How does a binder hold a surface that is part oil and part salt? At this site on 8-oxo-dGTP diphosphatase from Bacillota, a helix mixes glutamates, glutamine, histidine and arginine with a phenylalanine, beside strands carrying leucine and isoleucine. Covering the greasy groups releases water favorably, but polar groups buried along with them need new partners.

The target sequence is: MVVTAALIEKDKRVLITQRKADTSQPLKWEFPGGKLEFGETPEHCLFREIQEELNVLIAIKGVFDVVSHIYGDTQVILICYRCSYISGKLMPLECCAFEWATPENILQYDLAAADIPVARKWSSRRLTISPKG

Our starting minibinder, 90 residues long, is: DDDDDDDDDDEAVVVTNLDLMLDTLEYYLEKGDFKGAVRLLRQIAENSPEAAEEAIAFLEEYAEDYGVDVSPLAEEVLEFFERRRRRRQQ

Every structure and every effect on binding described here is a computed prediction, not a measurement. Each mutant is built from, and compared with, the best design so far, called the reference. We begin with a reference that has no reliably predicted position on the target.

## Mutant 1: M21E + Q43N

Would M21E + Q43N bind more weakly than the reference, or more strongly?

Result: More weakly, the prediction says. The binder's first helix trades oily Met21 for an acid, and the amide at position 43 in its second helix gets shorter. Neither design docks convincingly, so contacts cannot tell us which mutation matters.

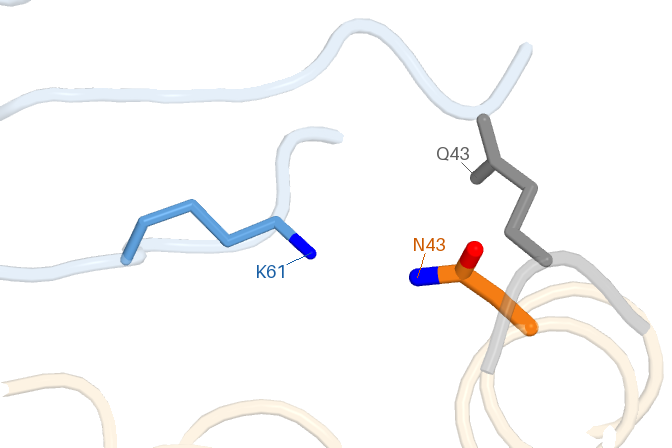
Q43N near target Lys61, with the old binder laid onto the new pose; old side chains are gray, new ones orange and target residues blue. In every panel, a dashed line is a polar contact in that particular model; the discussion ignores those that don't recur across predictions.

## Mutant 2: D9G + R39N

Will D9G + R39N let the binder engage the target more strongly?

Result: No, about as strongly, by prediction. The binder loses a negative charge from its first helix and a positive one from its second, leaving its net charge unchanged. Its placement stays uncertain.

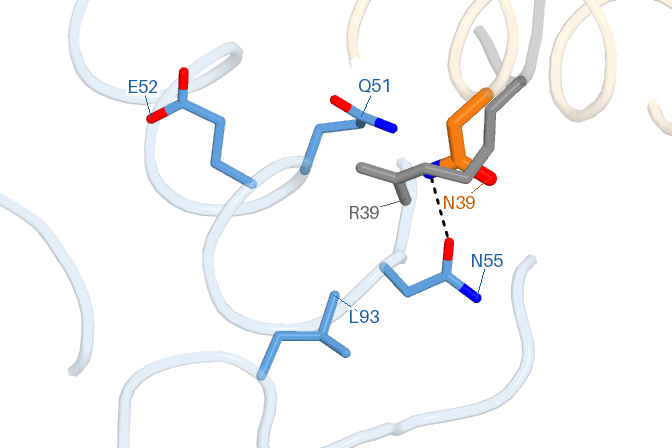
R39N with target Gln51, Glu52, Asn55 and Leu93.

## Mutant 3: M21D + L40Y

May I ask whether M21D + L40Y loosens the binder's hold?

Result: Yes, the predicted hold is reduced. Binder position 21 again becomes acidic, while Leu40 in the second helix becomes a bulky aromatic. Both acids at 21 accompany a decline, perhaps through lost hydrophobic surface, but neither comes alone or with a trustworthy pose.

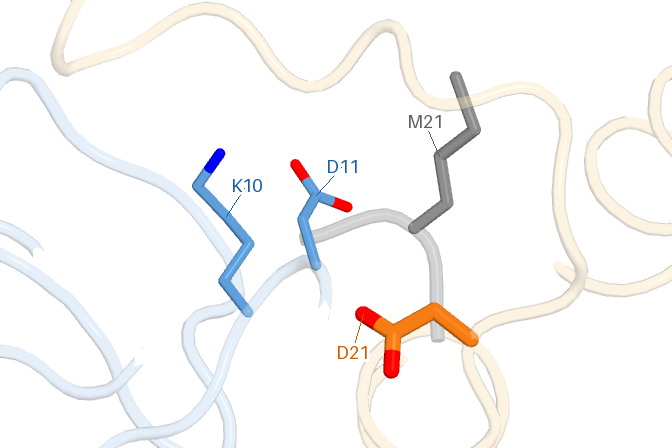
M21D with target Lys10 and Asp11, the old binder laid onto the new pose.

## Mutant 4: L40N + I44L

Does L40N + I44L reduce binding to the target?

Result: Yes, it reduces predicted binding. Binder Leu40 turns polar, and Ile44, a helical turn away, stays greasy but branches differently. Losing leucine is the larger chemical change, though no dependable contacts confirm it as the cause.

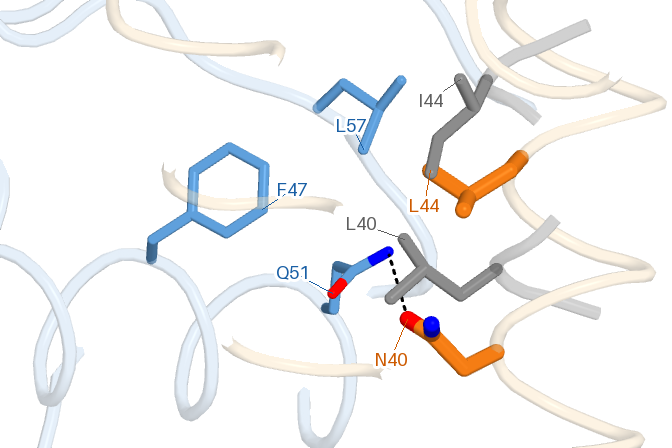
L40N + I44L with target Phe47, Gln51 and Leu57.

## Mutant 5: D9Q + Q43Y

Suppose we swap in D9Q + Q43Y. Is that an upgrade for binding?

Result: No, a predicted downgrade. Binder Asp9 loses its charge, and the flexible amide of Gln43 gives way to a large ring. The pose remains unsettled, leaving the decline unexplained.

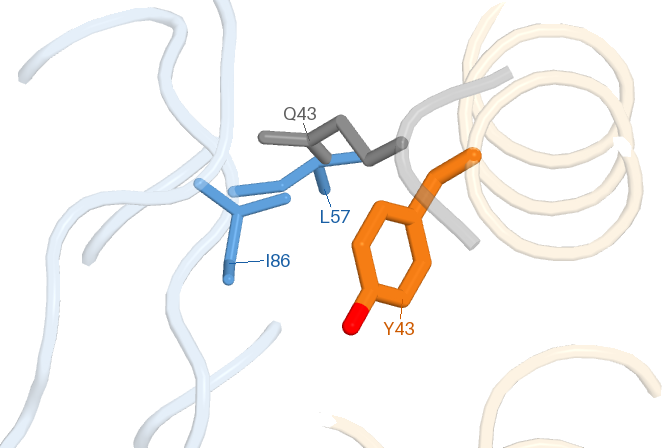
Q43Y with target Leu57 and Ile86, the old binder laid onto the new pose.

## Mutant 6: V13P + Y27L

Would V13P + Y27L bind more weakly than the reference, or more strongly?

Result: More weakly, most likely, going by the model. Both mutations fall in the binder's first helix. Proline lacks the backbone NH a helix uses, and leucine lacks tyrosine's ring and hydroxyl. Either could hurt, and there is no credible complex to consult.

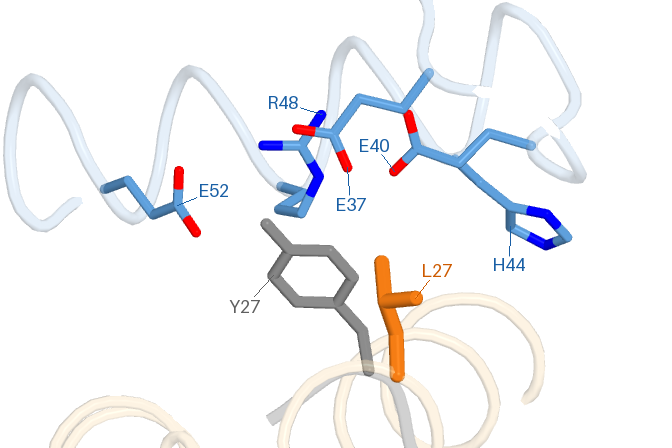
Y27L with target Glu37, Glu40, His44, Arg48 and Glu52.

## Mutant 7: D2E + L40V

Will D2E + L40V strengthen the binder's engagement?

Result: No, it is expected to weaken it. Binder position 2, in the opening loop, stays acidic, while position 40 stays hydrophobic but shrinks. Valine has less reach than leucine and suits helices less well, which may matter, but the docking is still unresolved.

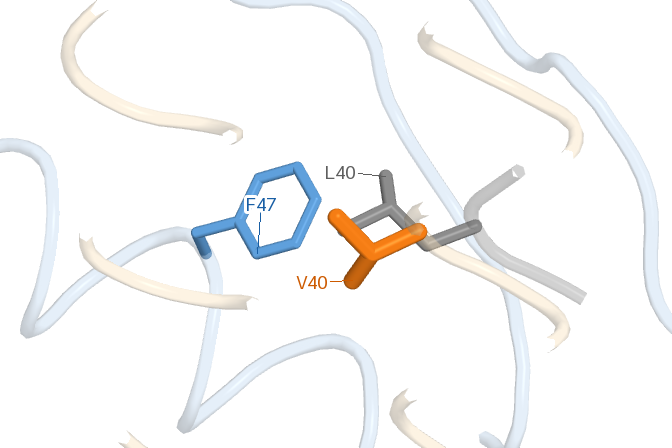
L40V with target Phe47, the old binder laid onto the new pose.

## Mutant 8: V13E + L40E

Tell me, does V13E + L40E loosen the hold on the target?

Result: Yes, the modelled hold is reduced. Each binder helix exchanges a hydrophobic residue for an acid, again without a reliable pose. Tyrosine, asparagine, valine and glutamate at binder position 40 all accompany declines. That suggests leucine fits best, although each comes with a second mutation.

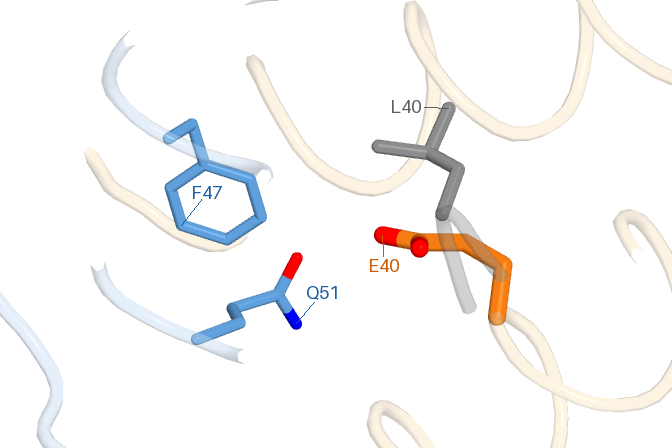
L40E with target Phe47 and Gln51, the old binder laid onto the new pose.

## Mutant 9: N17T + G36R

Does N17T + G36R reduce binding to the target?

Result: No, it increases predicted binding, and this mutant becomes the reference. Where no contacts could be trusted, we now have a defined interface. Thr17, in the binder's first helix, rests against target Ile86. Arg36, in the second, lies along target Glu52 and forms a salt bridge with target Glu94.

Why might that help? Threonine offers isoleucine a methyl group, and arginine brings reach and positive charge to an acidic patch where glycine offers neither. The mutations arrive together, so we cannot divide the credit.

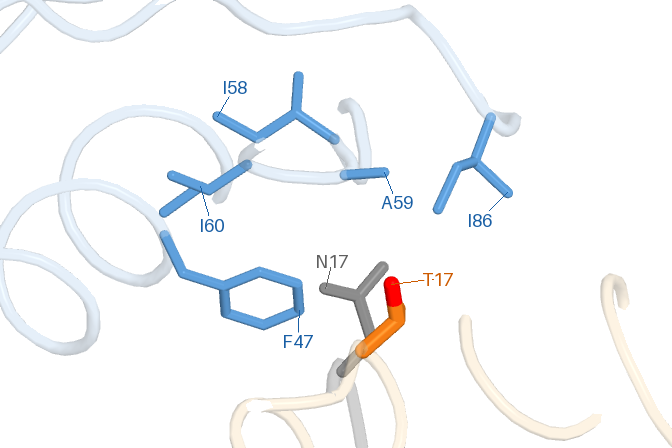
N17T with target Phe47, Ile58, Ala59, Ile60 and Ile86.

## Mutant 10: R39K + Q43E

Suppose we introduce R39K + Q43E. Would that be an upgrade?

Result: No, a large predicted downgrade, and the defined pose is lost. In the reference, binder Arg39 only grazes target Gln51, Glu52, Asn55 and Leu93. Binder Gln43 does more: it hydrogen-bonds to target Gln51 and Asn55, including the latter's backbone, and leans on target Leu57.

Lysine preserves arginine's charge, whereas glutamate replaces an amide that donates and accepts hydrogen bonds with a charged group that only accepts. Q43E is therefore the likelier culprit, though it is not tested alone.

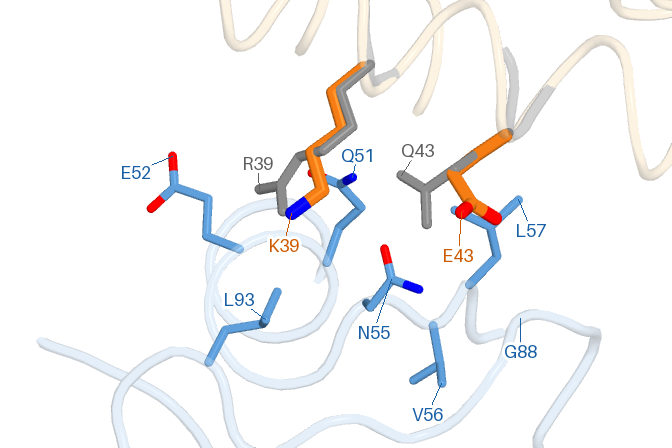
R39K + Q43E with target Gln51, Glu52, Asn55, Val56, Leu57, Gly88 and Leu93.

## Mutant 11: R36D + Q43S

Would R36D + Q43S bind more weakly than the reference, or more strongly?

Result: More weakly, according to the prediction. The binder's salt bridge to target Glu94 disappears, and Asp36 puts a negative charge near target Glu52, where repulsion is likely. Binder Ser43 keeps hydrogen bonds to target Gln51 and Asn55 and contact with Leu57, but misses the Asn55 backbone. Both changes may contribute.

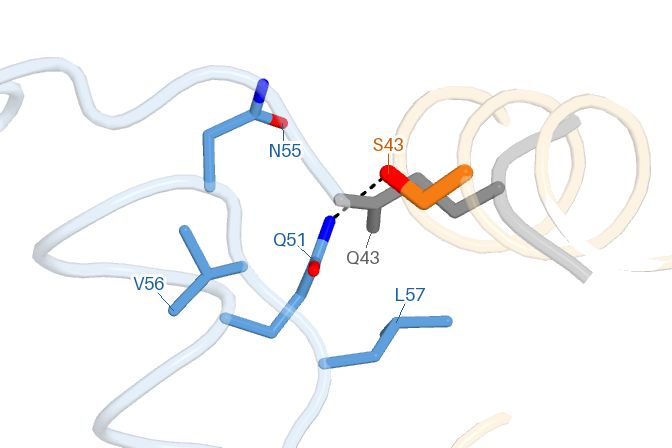
Q43S with target Gln51, Asn55, Val56 and Leu57.

## Mutant 12: D9E + R36F

Will D9E + R36F let the binder engage more strongly?

Result: No, far less strongly in the model, which can no longer place it reliably. In the reference, binder Asp9 pairs with target Arg82, and binder Arg36 with target Glu94. Glutamate at 9 could still pair, but phenylalanine at 36 cannot. Together with the glycine and aspartate versions, this suggests that position 36 benefits from positive charge rather than bulk alone.

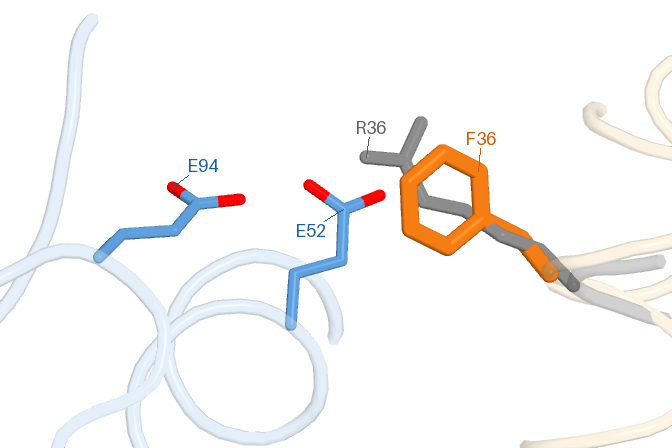
R36F with target Glu52 and Glu94, the mutant laid onto the earlier design's pose.

## Mutant 13: Q43N + N47A

May I ask whether Q43N + N47A loosens the hold?

Result: No, the predicted hold becomes much firmer, and this is our new reference, retaining Thr17 and Arg36. Binder Asn43 preserves glutamine's contacts with target Gln51, Asn55 and Leu57, and adds a backbone hydrogen bond with target Ser87. Where binder Asn47 pressed on Ser87, the smaller Ala47 just brushes it and target Ile86. Binder Glu46 now settles against Ser87 and hydrogen-bonds to the backbone of target Gly88.

The binder's first helix gives something up: Leu20 leaves target Ile60, Asp23 eases off target His44, and Tyr28 loses its hydrogen bond to target Gln51. Perhaps the shorter side chains let the second helix sit closer. Recall that Q43N accompanies a decline in mutant 1, with a different partner and background, so the gain belongs to this pair in this setting.

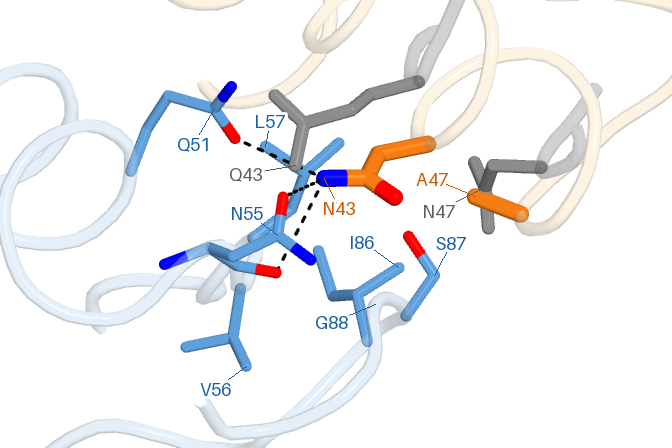
Q43N + N47A with target Gln51, Asn55, Val56, Leu57, Ile86, Ser87 and Gly88.

## Mutant 14: D23T + T24W

Does D23T + T24W reduce binding to the target?

Result: Yes, it greatly reduces predicted binding. In the binder's first helix, Thr24 hydrogen-bonds to target His44 and nestles against Phe47 and Arg48. Trp24 touches all three, but its hydrogen bond goes to the His44 backbone. Binder Thr23 meets His44 more fully than aspartate does, and binder Met21 reaches target Leu57.

What is lost? Binder Leu20 parts from target Glu43, and binder Tyr27 from target His44 and Arg48. The large indole plausibly props its neighbors away, though D23T may share the blame.

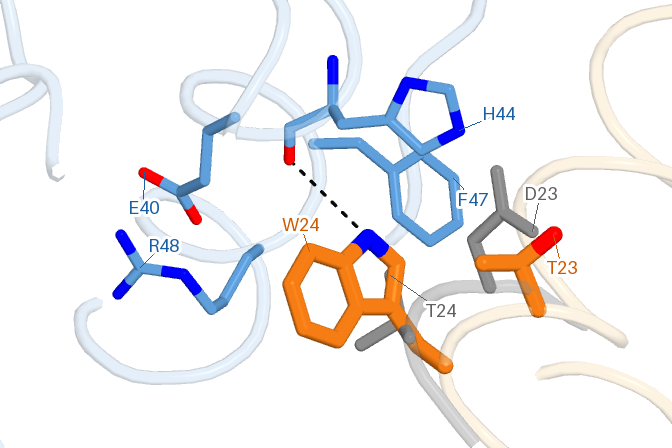
D23T + T24W with target Glu40, His44, Phe47 and Arg48.

## Mutant 15: D5N + V15R

Suppose we swap in D5N + V15R. Is that an upgrade?

Result: No, predicted binding is more of a wash, and the reference stays. Neither binder position 5, in the opening loop, nor 15, in the first helix, touches the target consistently before or after. Added positive charge seems to do little without a partner.

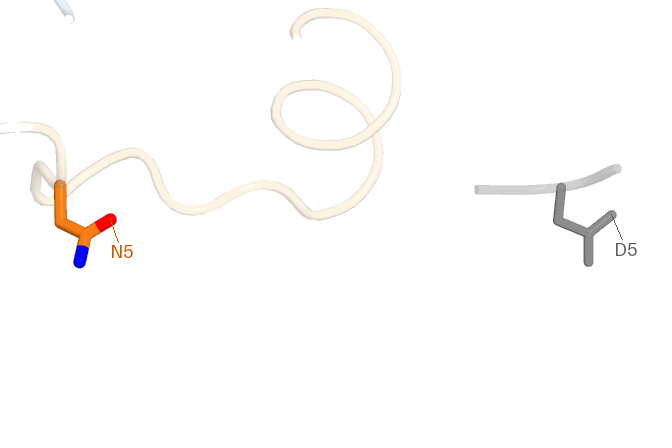
D5N, with the old binder laid onto the new pose and no target residue close enough to draw.

## Mutant 16: T24D + Y27H

Would T24D + Y27H bind more weakly than the reference, or more strongly?

Result: Much more weakly, the model predicts. Binder Asp24 still meets target Phe47 and Arg48 but loses threonine's hydrogen bond to target His44. Binder His27 keeps Arg48 but drops tyrosine's contact with His44. Binder Asp23 moves against His44, apparently without compensating. The weakened grip on that histidine, and a charge beside the phenylalanine ring, could both be costly.

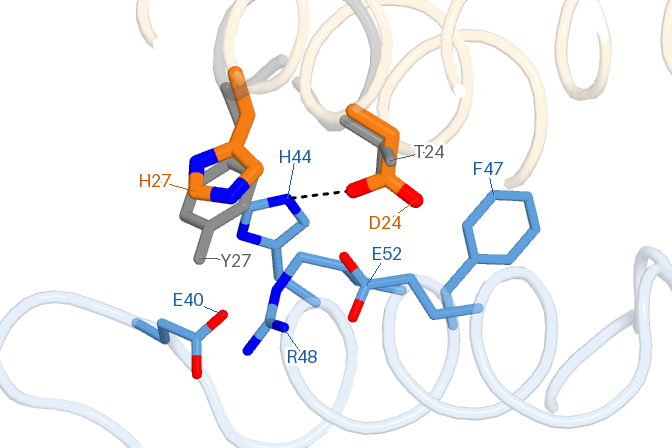
T24D + Y27H with target Glu40, His44, Phe47, Arg48 and Glu52.

## What does this target want?

The best design is mutant 13, carrying N17T + G36R + Q43N + N47A. It has a confidently modelled interface and is predicted to bind far better than the start.

Its sequence is: DDDDDDDDDDEAVVVTTLDLMLDTLEYYLEKGDFKRAVRLLRNIAEASPEAAEEAIAFLEEYAEDYGVDVSPLAEEVLEFFERRRRRRQQ

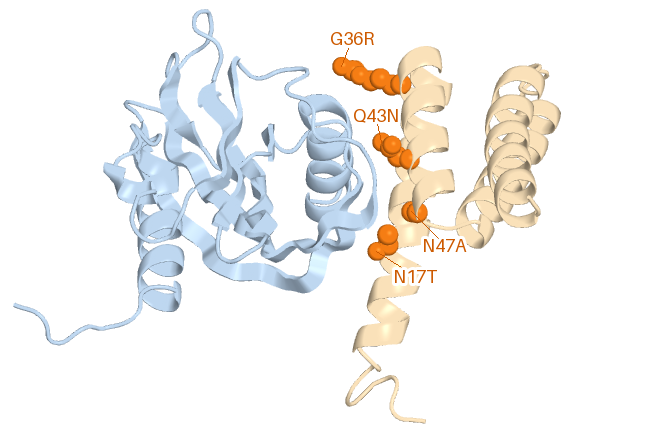
The whole final complex, with the target pale blue, the binder pale orange and side chains that differ from the start as orange spheres.

On the binder's first helix, the predictions favor hydrophobic Leu20 and Met21 over target Phe47, and small, neutral Thr24 hydrogen-bonding to target His44. Aromatic binder Tyr27 covers target His44 and Arg48, while binder Tyr28 offers a hydrogen bond to target Glu52.

On the second helix, they favor a long positive side chain, Arg36, bridging target Glu52 and Glu94, and a leucine at 40 against target Gln51 and Leu57. A short amide, binder Asn43, bonds with target Gln51 and Asn55. Paired with a small residue at binder position 47, it appears to let binder Glu46 reach target Ser87 and Gly88.

What should we avoid? Remembering that every mutation here comes in a pair, the predictions discourage acids at binder positions 21, 24, 36 and 43, large rings at 24, 36 and 43, and giving up Tyr27 or Leu40. They favor matching each side chain's size and charge to its particular neighbor on the target.